Biochemist: The target is a LytR/AlgR family response regulator transcription factor from Listeria. Its site spans helices, strands and loops, mixing hydrophobic and charged side chains.

Target sequence: MKIGICDDEAPARKLLKNALTEYSIVNKLNFSLTEFSTADELLQQLQGFDILFLDIDLEESRNGIDLGKHIWNVNKEIKIIYVTSYDSFHIAALSLHAFGYLEKPFNKSDLFTILSDAIQYLRTKIDFSVEHLFEIENVKTKFQIDSIVYFEYIQRNVIIHTTDGKDHVILKAKISDIYEQMKAYGFEVSHKSFIVNLNKVKKIKGYNIYTETTIIPLSQKYSKNFRTAFNLNLSINIIQN

Starting minibinder: MSREEELERLERFFRALLRVFGEIIRRIAYLMRQGDTKETRREIRYQPYALRSVLRLMKKVLMKIAALRNQ

Modelled complex:
């Protein structure tokens, strides 16, 4: 995990760096910590940061919130935590794209809460980038979980239906074996021949499952379990983001 | 900084936080109306964390304002 600290006041940077180092040791985490004293230094080395602690009051009265807005426009994956004193002249420029806010001076409890929240959020994002291997025409092929809409059993084979509309065939496969591999990734059985990515379901109406691109059958046998899994999936996604 | 100046700055700070809180709430409502896309899921997922951070800081600012008004 790469964490940046941008503050023109060296004592403040060192206090924050020391607290982050303590957190990493106690929680057995690996942080790559980089300090910046100016906005220009940060902007030249912006790549690869997961979290950025950004002082609102930078050198020469520069507005750190305007810098944070610029960074968000360039890379929305960086989670910005603004660090501010209560007497900042730049407070009127606060915006909604921040992940959090930390006062100066901070206490460790507040810092560790925000940091724990950011780590939890980043773990959820990583889960969406998970890949799985299937053998397609005797070649092991990687699929992003988020690219798979549903699996369909046809004539002793299983077809992978992806978001780009391309079909991929797993030869001589059982639907039950695919389900055992995929259930941990938020897939559920809708029909004896169908396994659906719950994250791709828009609505269920009667015995029809609506995705962005197609309608998938829901059988009476699987209906109760599938609806329960879908409702739980909605609740988890709202809580976790 | 005088006590009165510090109080004025804390009150501005609180009002800015309150505005951001309202903007986050309205943004969540807007995203829920847009449907479930990769982009809306990304933004909705961090909003509860941002809300918690704003509320925590608003509480601290209110406590400081109350302390200054009591002397």
């Amino acid at each position: 995990m790469k964490i940046g600290i941008c503050d023109d006041e060296a004592p403040a940077r060192k206090l924050l760096k020391n607290a982050l180092t303590e957190y990493s040791i106690v929680n057995k985490l690996n942080f790559s910590l980089t300090e910046f004293s100016t906005a220009d230094e940060l902007l030249q080395q912006l790549q690869g940061f997961d979290i950025l602690f950004l002082d609102i009051d930078l050198e020469e009265s520069r507005n750190g919130i305007d810098l944070g807005k610029h960074i968000w426009n360039v890379n929305k994956e960086i989670k910005i935590i603004y660090v501010t004193s209560y007497d900042s002249f730049h407070i009127a420029a606060l915006s909604l794209h921040a992940f959090g806010y930390l006062e100066k001076p901070f206490n460790k409890s507040d810092l560790f809460t925000i940091l724990s929240d950011a780590i939890q959020y980043l773990r959820t994002k990583i889960d969406f980038s998970v890949e799985h291997l299937f053998e397609i025409e005797n070649v092991k092929t990687k699929f992003q979980i988020d690219s798979i809409v549903y699996f369909e059993y046809i004539q002793r084979n299983v077809i992978i239906h992806t978001t780009d509309g391309k079909d991929h065939v797993i030869l001589k496969a059982k639907i039950s074996d695919i389900y055992e591999q995929m259930k941990a990734y938020g897939f559920e059985v809708s029909h004896k021949s169908f396994i659906v990515n719950l994250n791709k379901v828009k609505k269920i109406k009667g015995y029809n499952i609506y995705t962005e691109t197609t309608i998938i059958p829901l059988s009476q046998k699987y209906s109760k379990n599938f609806r329960t899994a879908f409702n739980l999936n909605l609740s988890i996604n709202i809580i976790q983001n | 900084m005088s006590r009165e100046e510090e109080l004025e700055r804390l009150e501005r700070f609180f009002r800015a936080l309150l505005r951001v809180f309202g903007e986050i709430i309205r943004r969540i409502a807007y995203l829920m109306r847009q449907g479930d896309t990769k982009e809306t899921r990304r933004e909705i997922r961090y909003q509860p964390y941002a809300l918690r951070s704003v509320l925590r800081l608003m509480k601290k600012v209110l406590m400081k304002i109350a302390a200054l008004r009591n002397q």

Structural biologist: The binder lays two helices across that site. All structures and binding effects here are computed predictions, not laboratory measurements.

Biochemist: What does Y to F at position 46 do?

Structural biologist: The tyrosine, in the binder's second helix, rests on target F99 and Y121. Predicted affinity rises, and this becomes the working design. Phenylalanine keeps those partners and adds target K79, H97 and A98 as the binder shifts. Shedding the hydroxyl probably lets the ring settle better into this largely hydrophobic patch.

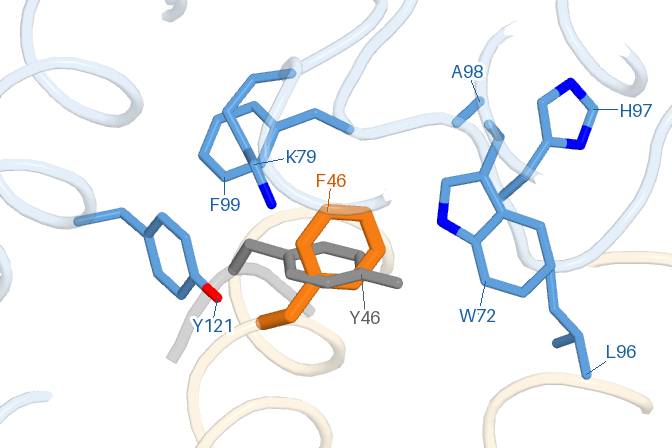
Y to F at position 46 near target F99 and Y121, with the old side chain gray, the new orange and target residues blue. Throughout, dashed lines are the polar contacts of just the one model drawn; the description keeps to bonds found in a majority of the models.

Biochemist: What about R to I at position 12, R to E at 27, R to L at 41 and K to R at 64?

Structural biologist: The originals touch target F89, L96, I239 and Y86, respectively. Predicted affinity falls. Binder I12 loses F89, L41 moves to target F128, and R64 adds a salt bridge to target E103. The lost aromatic contact may matter, but no mutation is isolated.

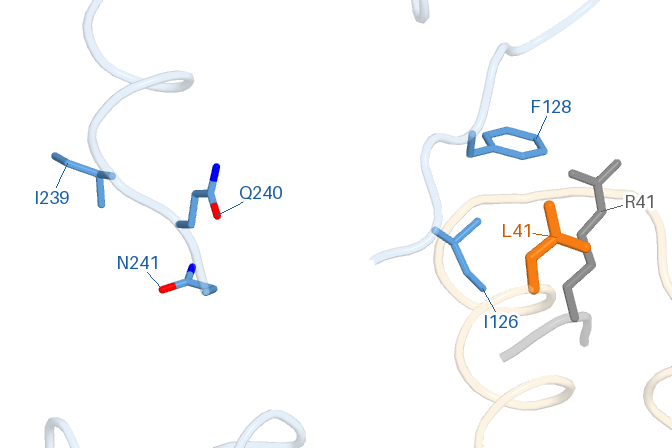
R to L at position 41, with target F128 and I239.

Biochemist: And M to K at position 32, D to R at 36, R to L at 45 and S to N at 53?

Structural biologist: Binder M32 has no lasting partner, and D36, in the loop, grazes target I239 and N241. R45 meets target Y121, T124 and Q240, while S53 touches target G100 and hydrogen-bonds to the Y101 backbone. Predicted affinity rises, so all four mutations join the working design.

R36 now reaches target F128, L45 lies against target Y121 and T124, and N53 bonds to the target's F99 backbone. K32 stays free. Leucine plausibly suits its aromatic neighbor, though the credit belongs to the group.

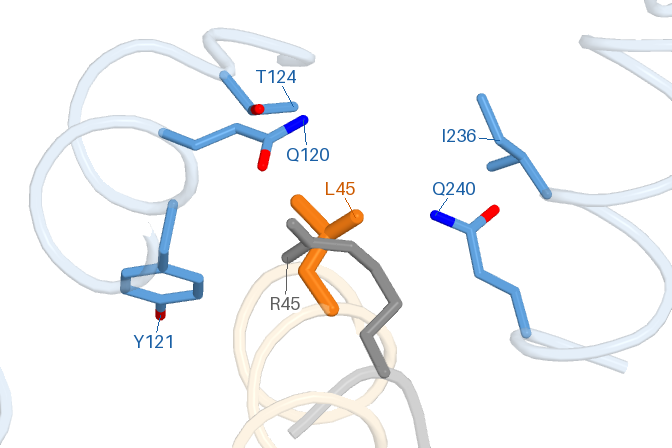
R to L at position 45, with target Y121 and T124.

Biochemist: How about I to L at position 24, V to M at 54, R to K at 56 and K to R at 60?

Structural biologist: I24 and V54 touch target L96 and Y101, respectively. R56 forms a salt bridge with target D117, and K60 with target E103 and D110. There is a fall in predicted affinity. The other replacements keep their partners, but K56 only brushes target T113, suggesting that lysine is too short to hold the bridge.

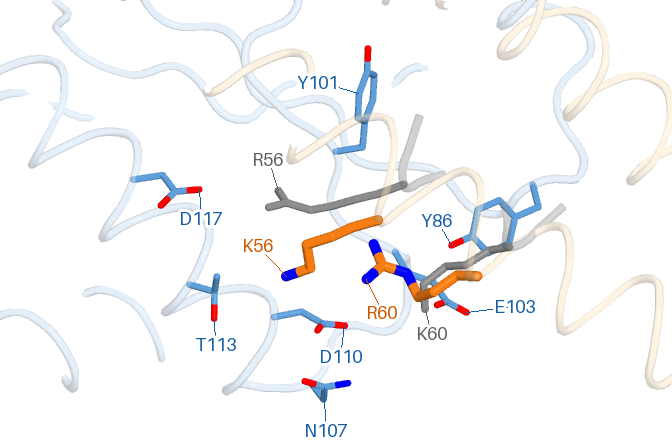
K to R at position 60 and R to K at 56, with target E103, D110 and D117.

Biochemist: What comes of I to Y at position 28, A to S at 50, N to F at 53 and R to Q at 56?

Structural biologist: I28 has no stable contact, A50 skims target A98 and F99, N53 bonds to the F99 backbone, and R56 pairs with target D117. Predicted affinity falls sharply, and the binder cannot be placed reliably. Removing both a hydrogen-bonding side chain and a salt bridge may be responsible.

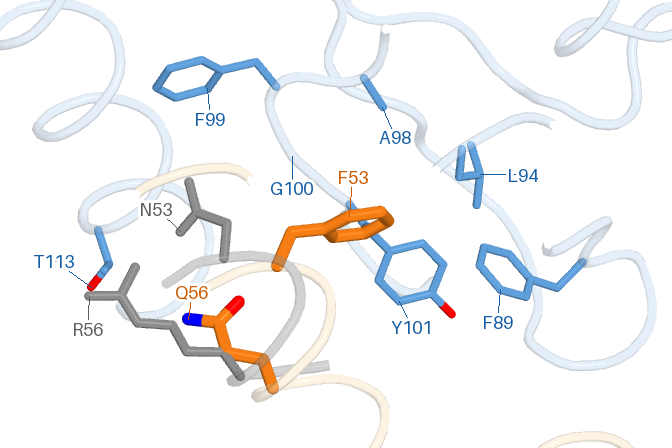
N to F at position 53 and R to Q at 56, with target F99, G100 and T113.

Biochemist: And R to K at position 52 alone?

Structural biologist: This arginine also pairs with target D117. Predicted affinity is essentially unchanged, so the working design keeps R52. Lysine preserves the salt bridge, so either positive side chain appears to serve here.

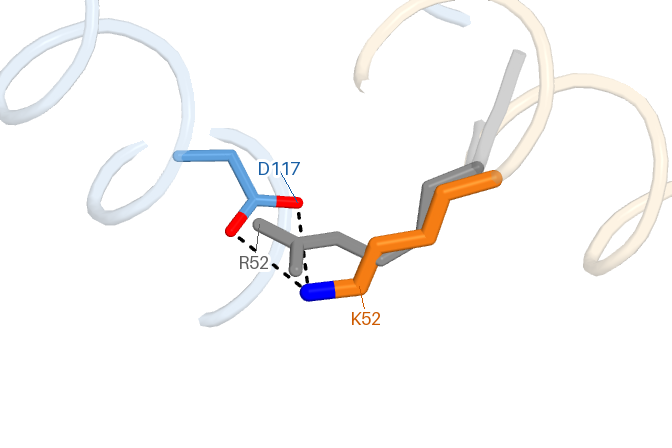
R to K at position 52, with target D117.

Biochemist: What about A to D at position 16, R to E at 19, R to D at 42 and L to I at 45?

Structural biologist: A16 sits on target I91, R19 bonds to the target backbone at A92 and L94, R42 touches target Y121, and L45 covers Y121 and T124. This design's predicted affinity falls. D16 gains a backbone bond to I91 and I45 adds target F128, but E19 loses arginine's bonds. D42 pairs with target K125 yet approaches target E77. Repulsion there and looser contact along the first helix could outweigh the gains.

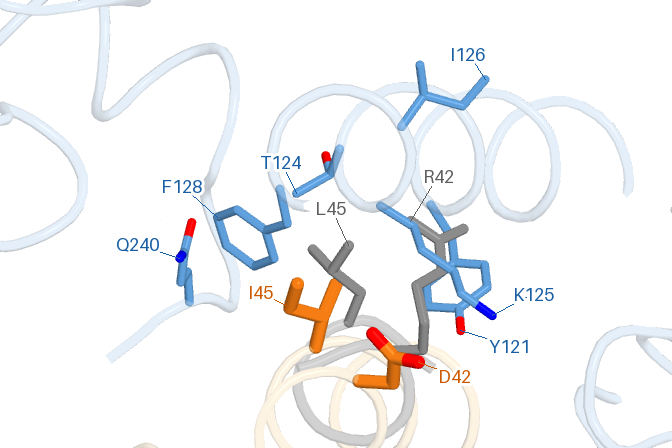
L to I at position 45 and R to D at 42, with target Y121, T124 and K125.

Biochemist: Take R to I at position 27, L to M at 31, K to R at 32 and P to L at 48. What happens?

Structural biologist: Only R27 has a steady partner, target L96. Predicted affinity holds about level, and the working design stands. The binder shifts, and none of the replacements engages the target, which may explain the tolerance.

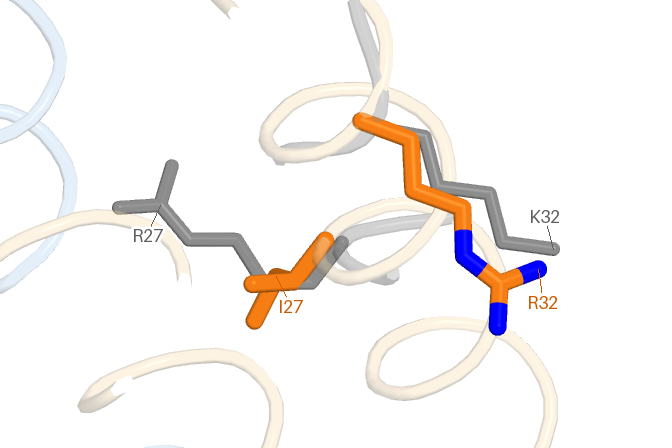
K to R at position 32 and R to I at 27, with the old binder overlaid on the new pose and no target residue close enough to draw.

Biochemist: And R to Y at position 9, I to W at 24, L to D at 45 and Y to N at 49?

Structural biologist: R9 grazes target Y86 and D87, I24 meets target L96, and L45 covers target Y121 and T124. Y49 lies against target F99, D117 and Y121 and hydrogen-bonds to Q120. Predicted affinity falls steeply, leaving no trustworthy arrangement. A charge at 45 and a missing ring at 49 could both disrupt packing around Y121.

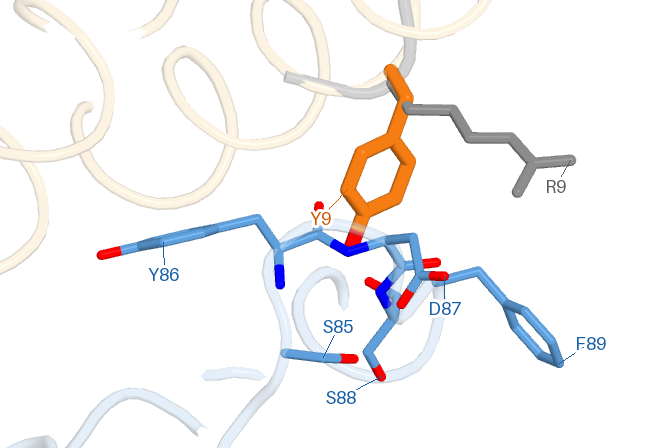
R to Y at position 9, overlaid on the earlier pose near target Y86 and D87.

Biochemist: How do F to M at position 13, R to S at 36, R to L at 42 and L to N at 57 fare?

Structural biologist: F13 touches target Y86 and I91, R36 target F128, R42 target Y121, and L57 target Y86 and Y101. The fall in predicted affinity is large. In a shifted pose, M13 adds Y101 and L42 meets target K125, but S36 disengages, N57 loses Y86, and binder R19 loses its backbone bonds. Thinner hydrophobic cover on Y86 may contribute.

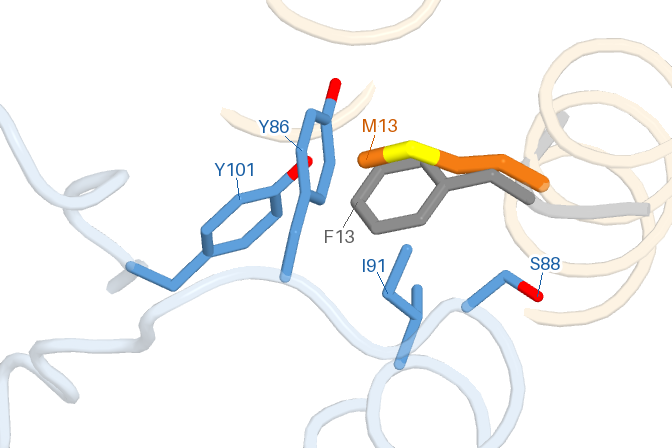
F to M at position 13 near target Y86, I91 and Y101, with the old binder overlaid on the new pose.

Biochemist: What does R to L at position 41 do by itself?

Structural biologist: In the working design, R41 leans on target F128 and hydrogen-bonds to S129. Predicted affinity falls a long way, with no dependable placement. Leucine cannot make that bond, but an earlier design containing it still docked, so the contacts don't fully explain this.

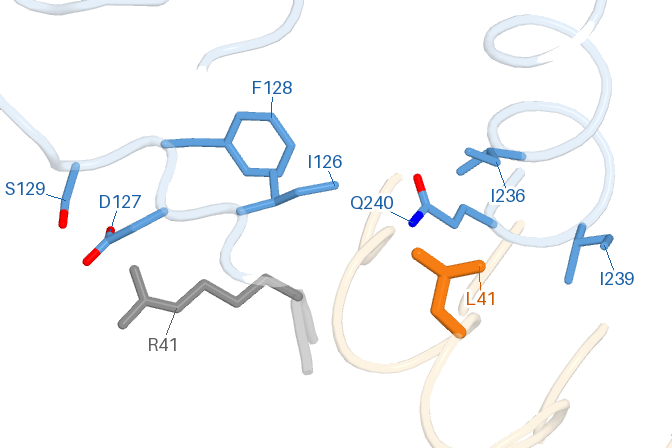
R to L at position 41, overlaid on the earlier pose near target F128 and S129.

Biochemist: And F to Y at position 13?

Structural biologist: That first-helix ring contacts target Y86 and I91. Predicted affinity falls sharply. Tyrosine retains only Y86, the binder shifts, and its A16 and L17 also lose I91. The added hydroxyl seems hard to accommodate in this hydrophobic cluster.

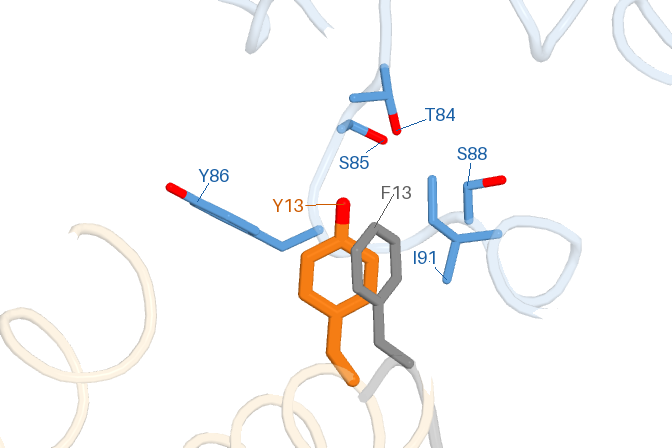
F to Y at position 13, with target Y86 and I91.

Biochemist: What about Y to S at position 49?

Structural biologist: The tyrosine spans target F99, D117, Q120 and Y121. Without it, predicted affinity falls heavily and no convincing complex emerges. Serine keeps a hydroxyl but presumably lacks the necessary reach and packing surface, as asparagine may have earlier.

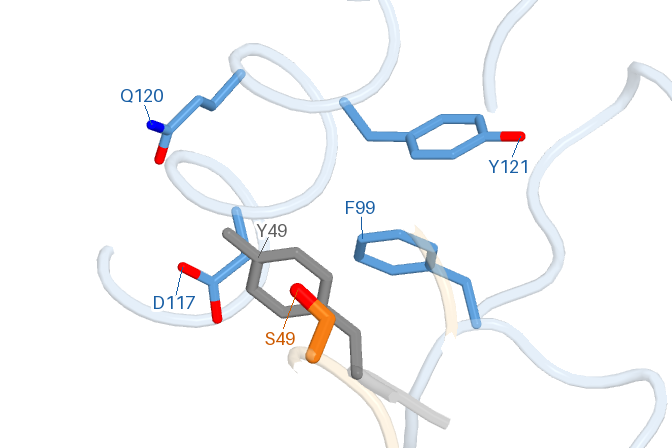
Y to S at position 49, with target F99, D117, Q120 and Y121.

Biochemist: And L to A at position 45?

Structural biologist: Leucine covers target Y121 and T124. With alanine, predicted affinity falls. The methyl group scarcely reaches Y121, suggesting that this position needs hydrophobic bulk.

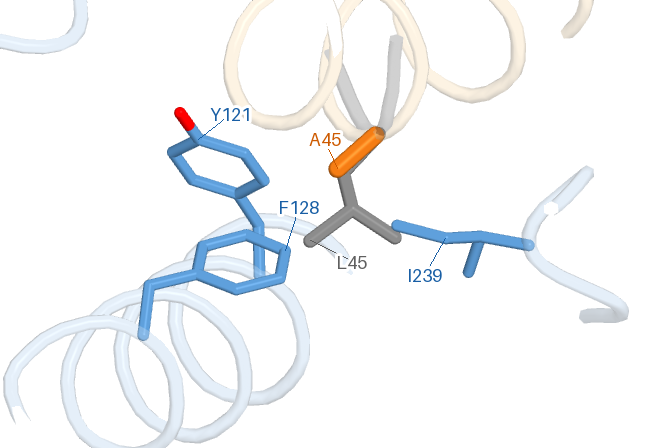
L to A at position 45 near target Y121, with the old binder overlaid on the new pose.

Biochemist: What follows from R to D at position 56?

Structural biologist: Arginine bridges to target D117. Predicted affinity falls steeply. Aspartate finds no steady partner, and the binder shifts, its first helix leaving target I91 for F89. Losing the bridge fits the lysine and glutamine designs too, and here like charges probably repel as well.

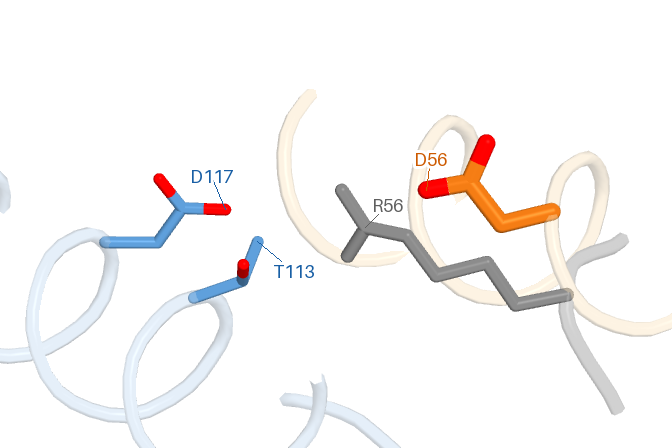
R to D at position 56, with target T113 and D117.

Biochemist: Which design is best overall?

Structural biologist: The one carrying Y to F at position 46, M to K at 32, D to R at 36, R to L at 45 and S to N at 53. Its predicted affinity is far above the start's, and its interface is modelled confidently.

Final sequence: MSREEELERLERFFRALLRVFGEIIRRIAYLKRQGRTKETRREILFQPYALRNVLRLMKKVLMKIAALRNQ

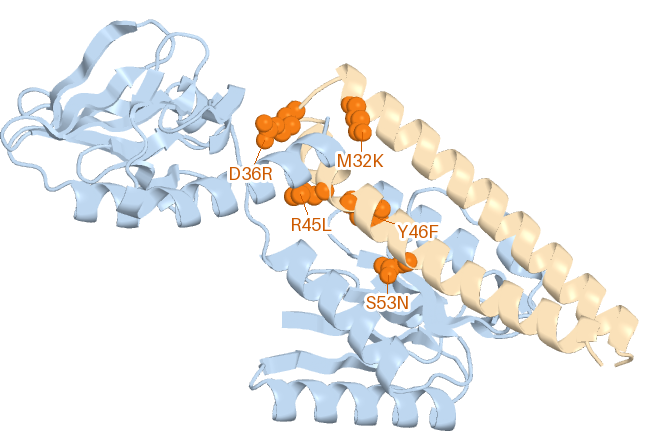
The final complex, with the target pale blue, the binder pale orange and mutated side chains as orange spheres.

Biochemist: So what does this target want from a binder?

Structural biologist: The predictions favor hydrophobic packing around target F99 and Y121, supplied by phenylalanine at binder position 46, tyrosine at 49 and leucine at 45. They also favor phenylalanine at 13, against target Y86 and I91.

Around that core, they favor arginine at 41 beside target F128 and S129, arginine at 56 facing target D117, and either arginine or lysine at 52. Backbone hydrogen bonds from binder R19 and N53 look useful, though neither is tested alone. The changes to avoid are hydroxyls on the rings at 13 and 46, small side chains at 45 and 49, leucine at 41 and a negative charge at 56.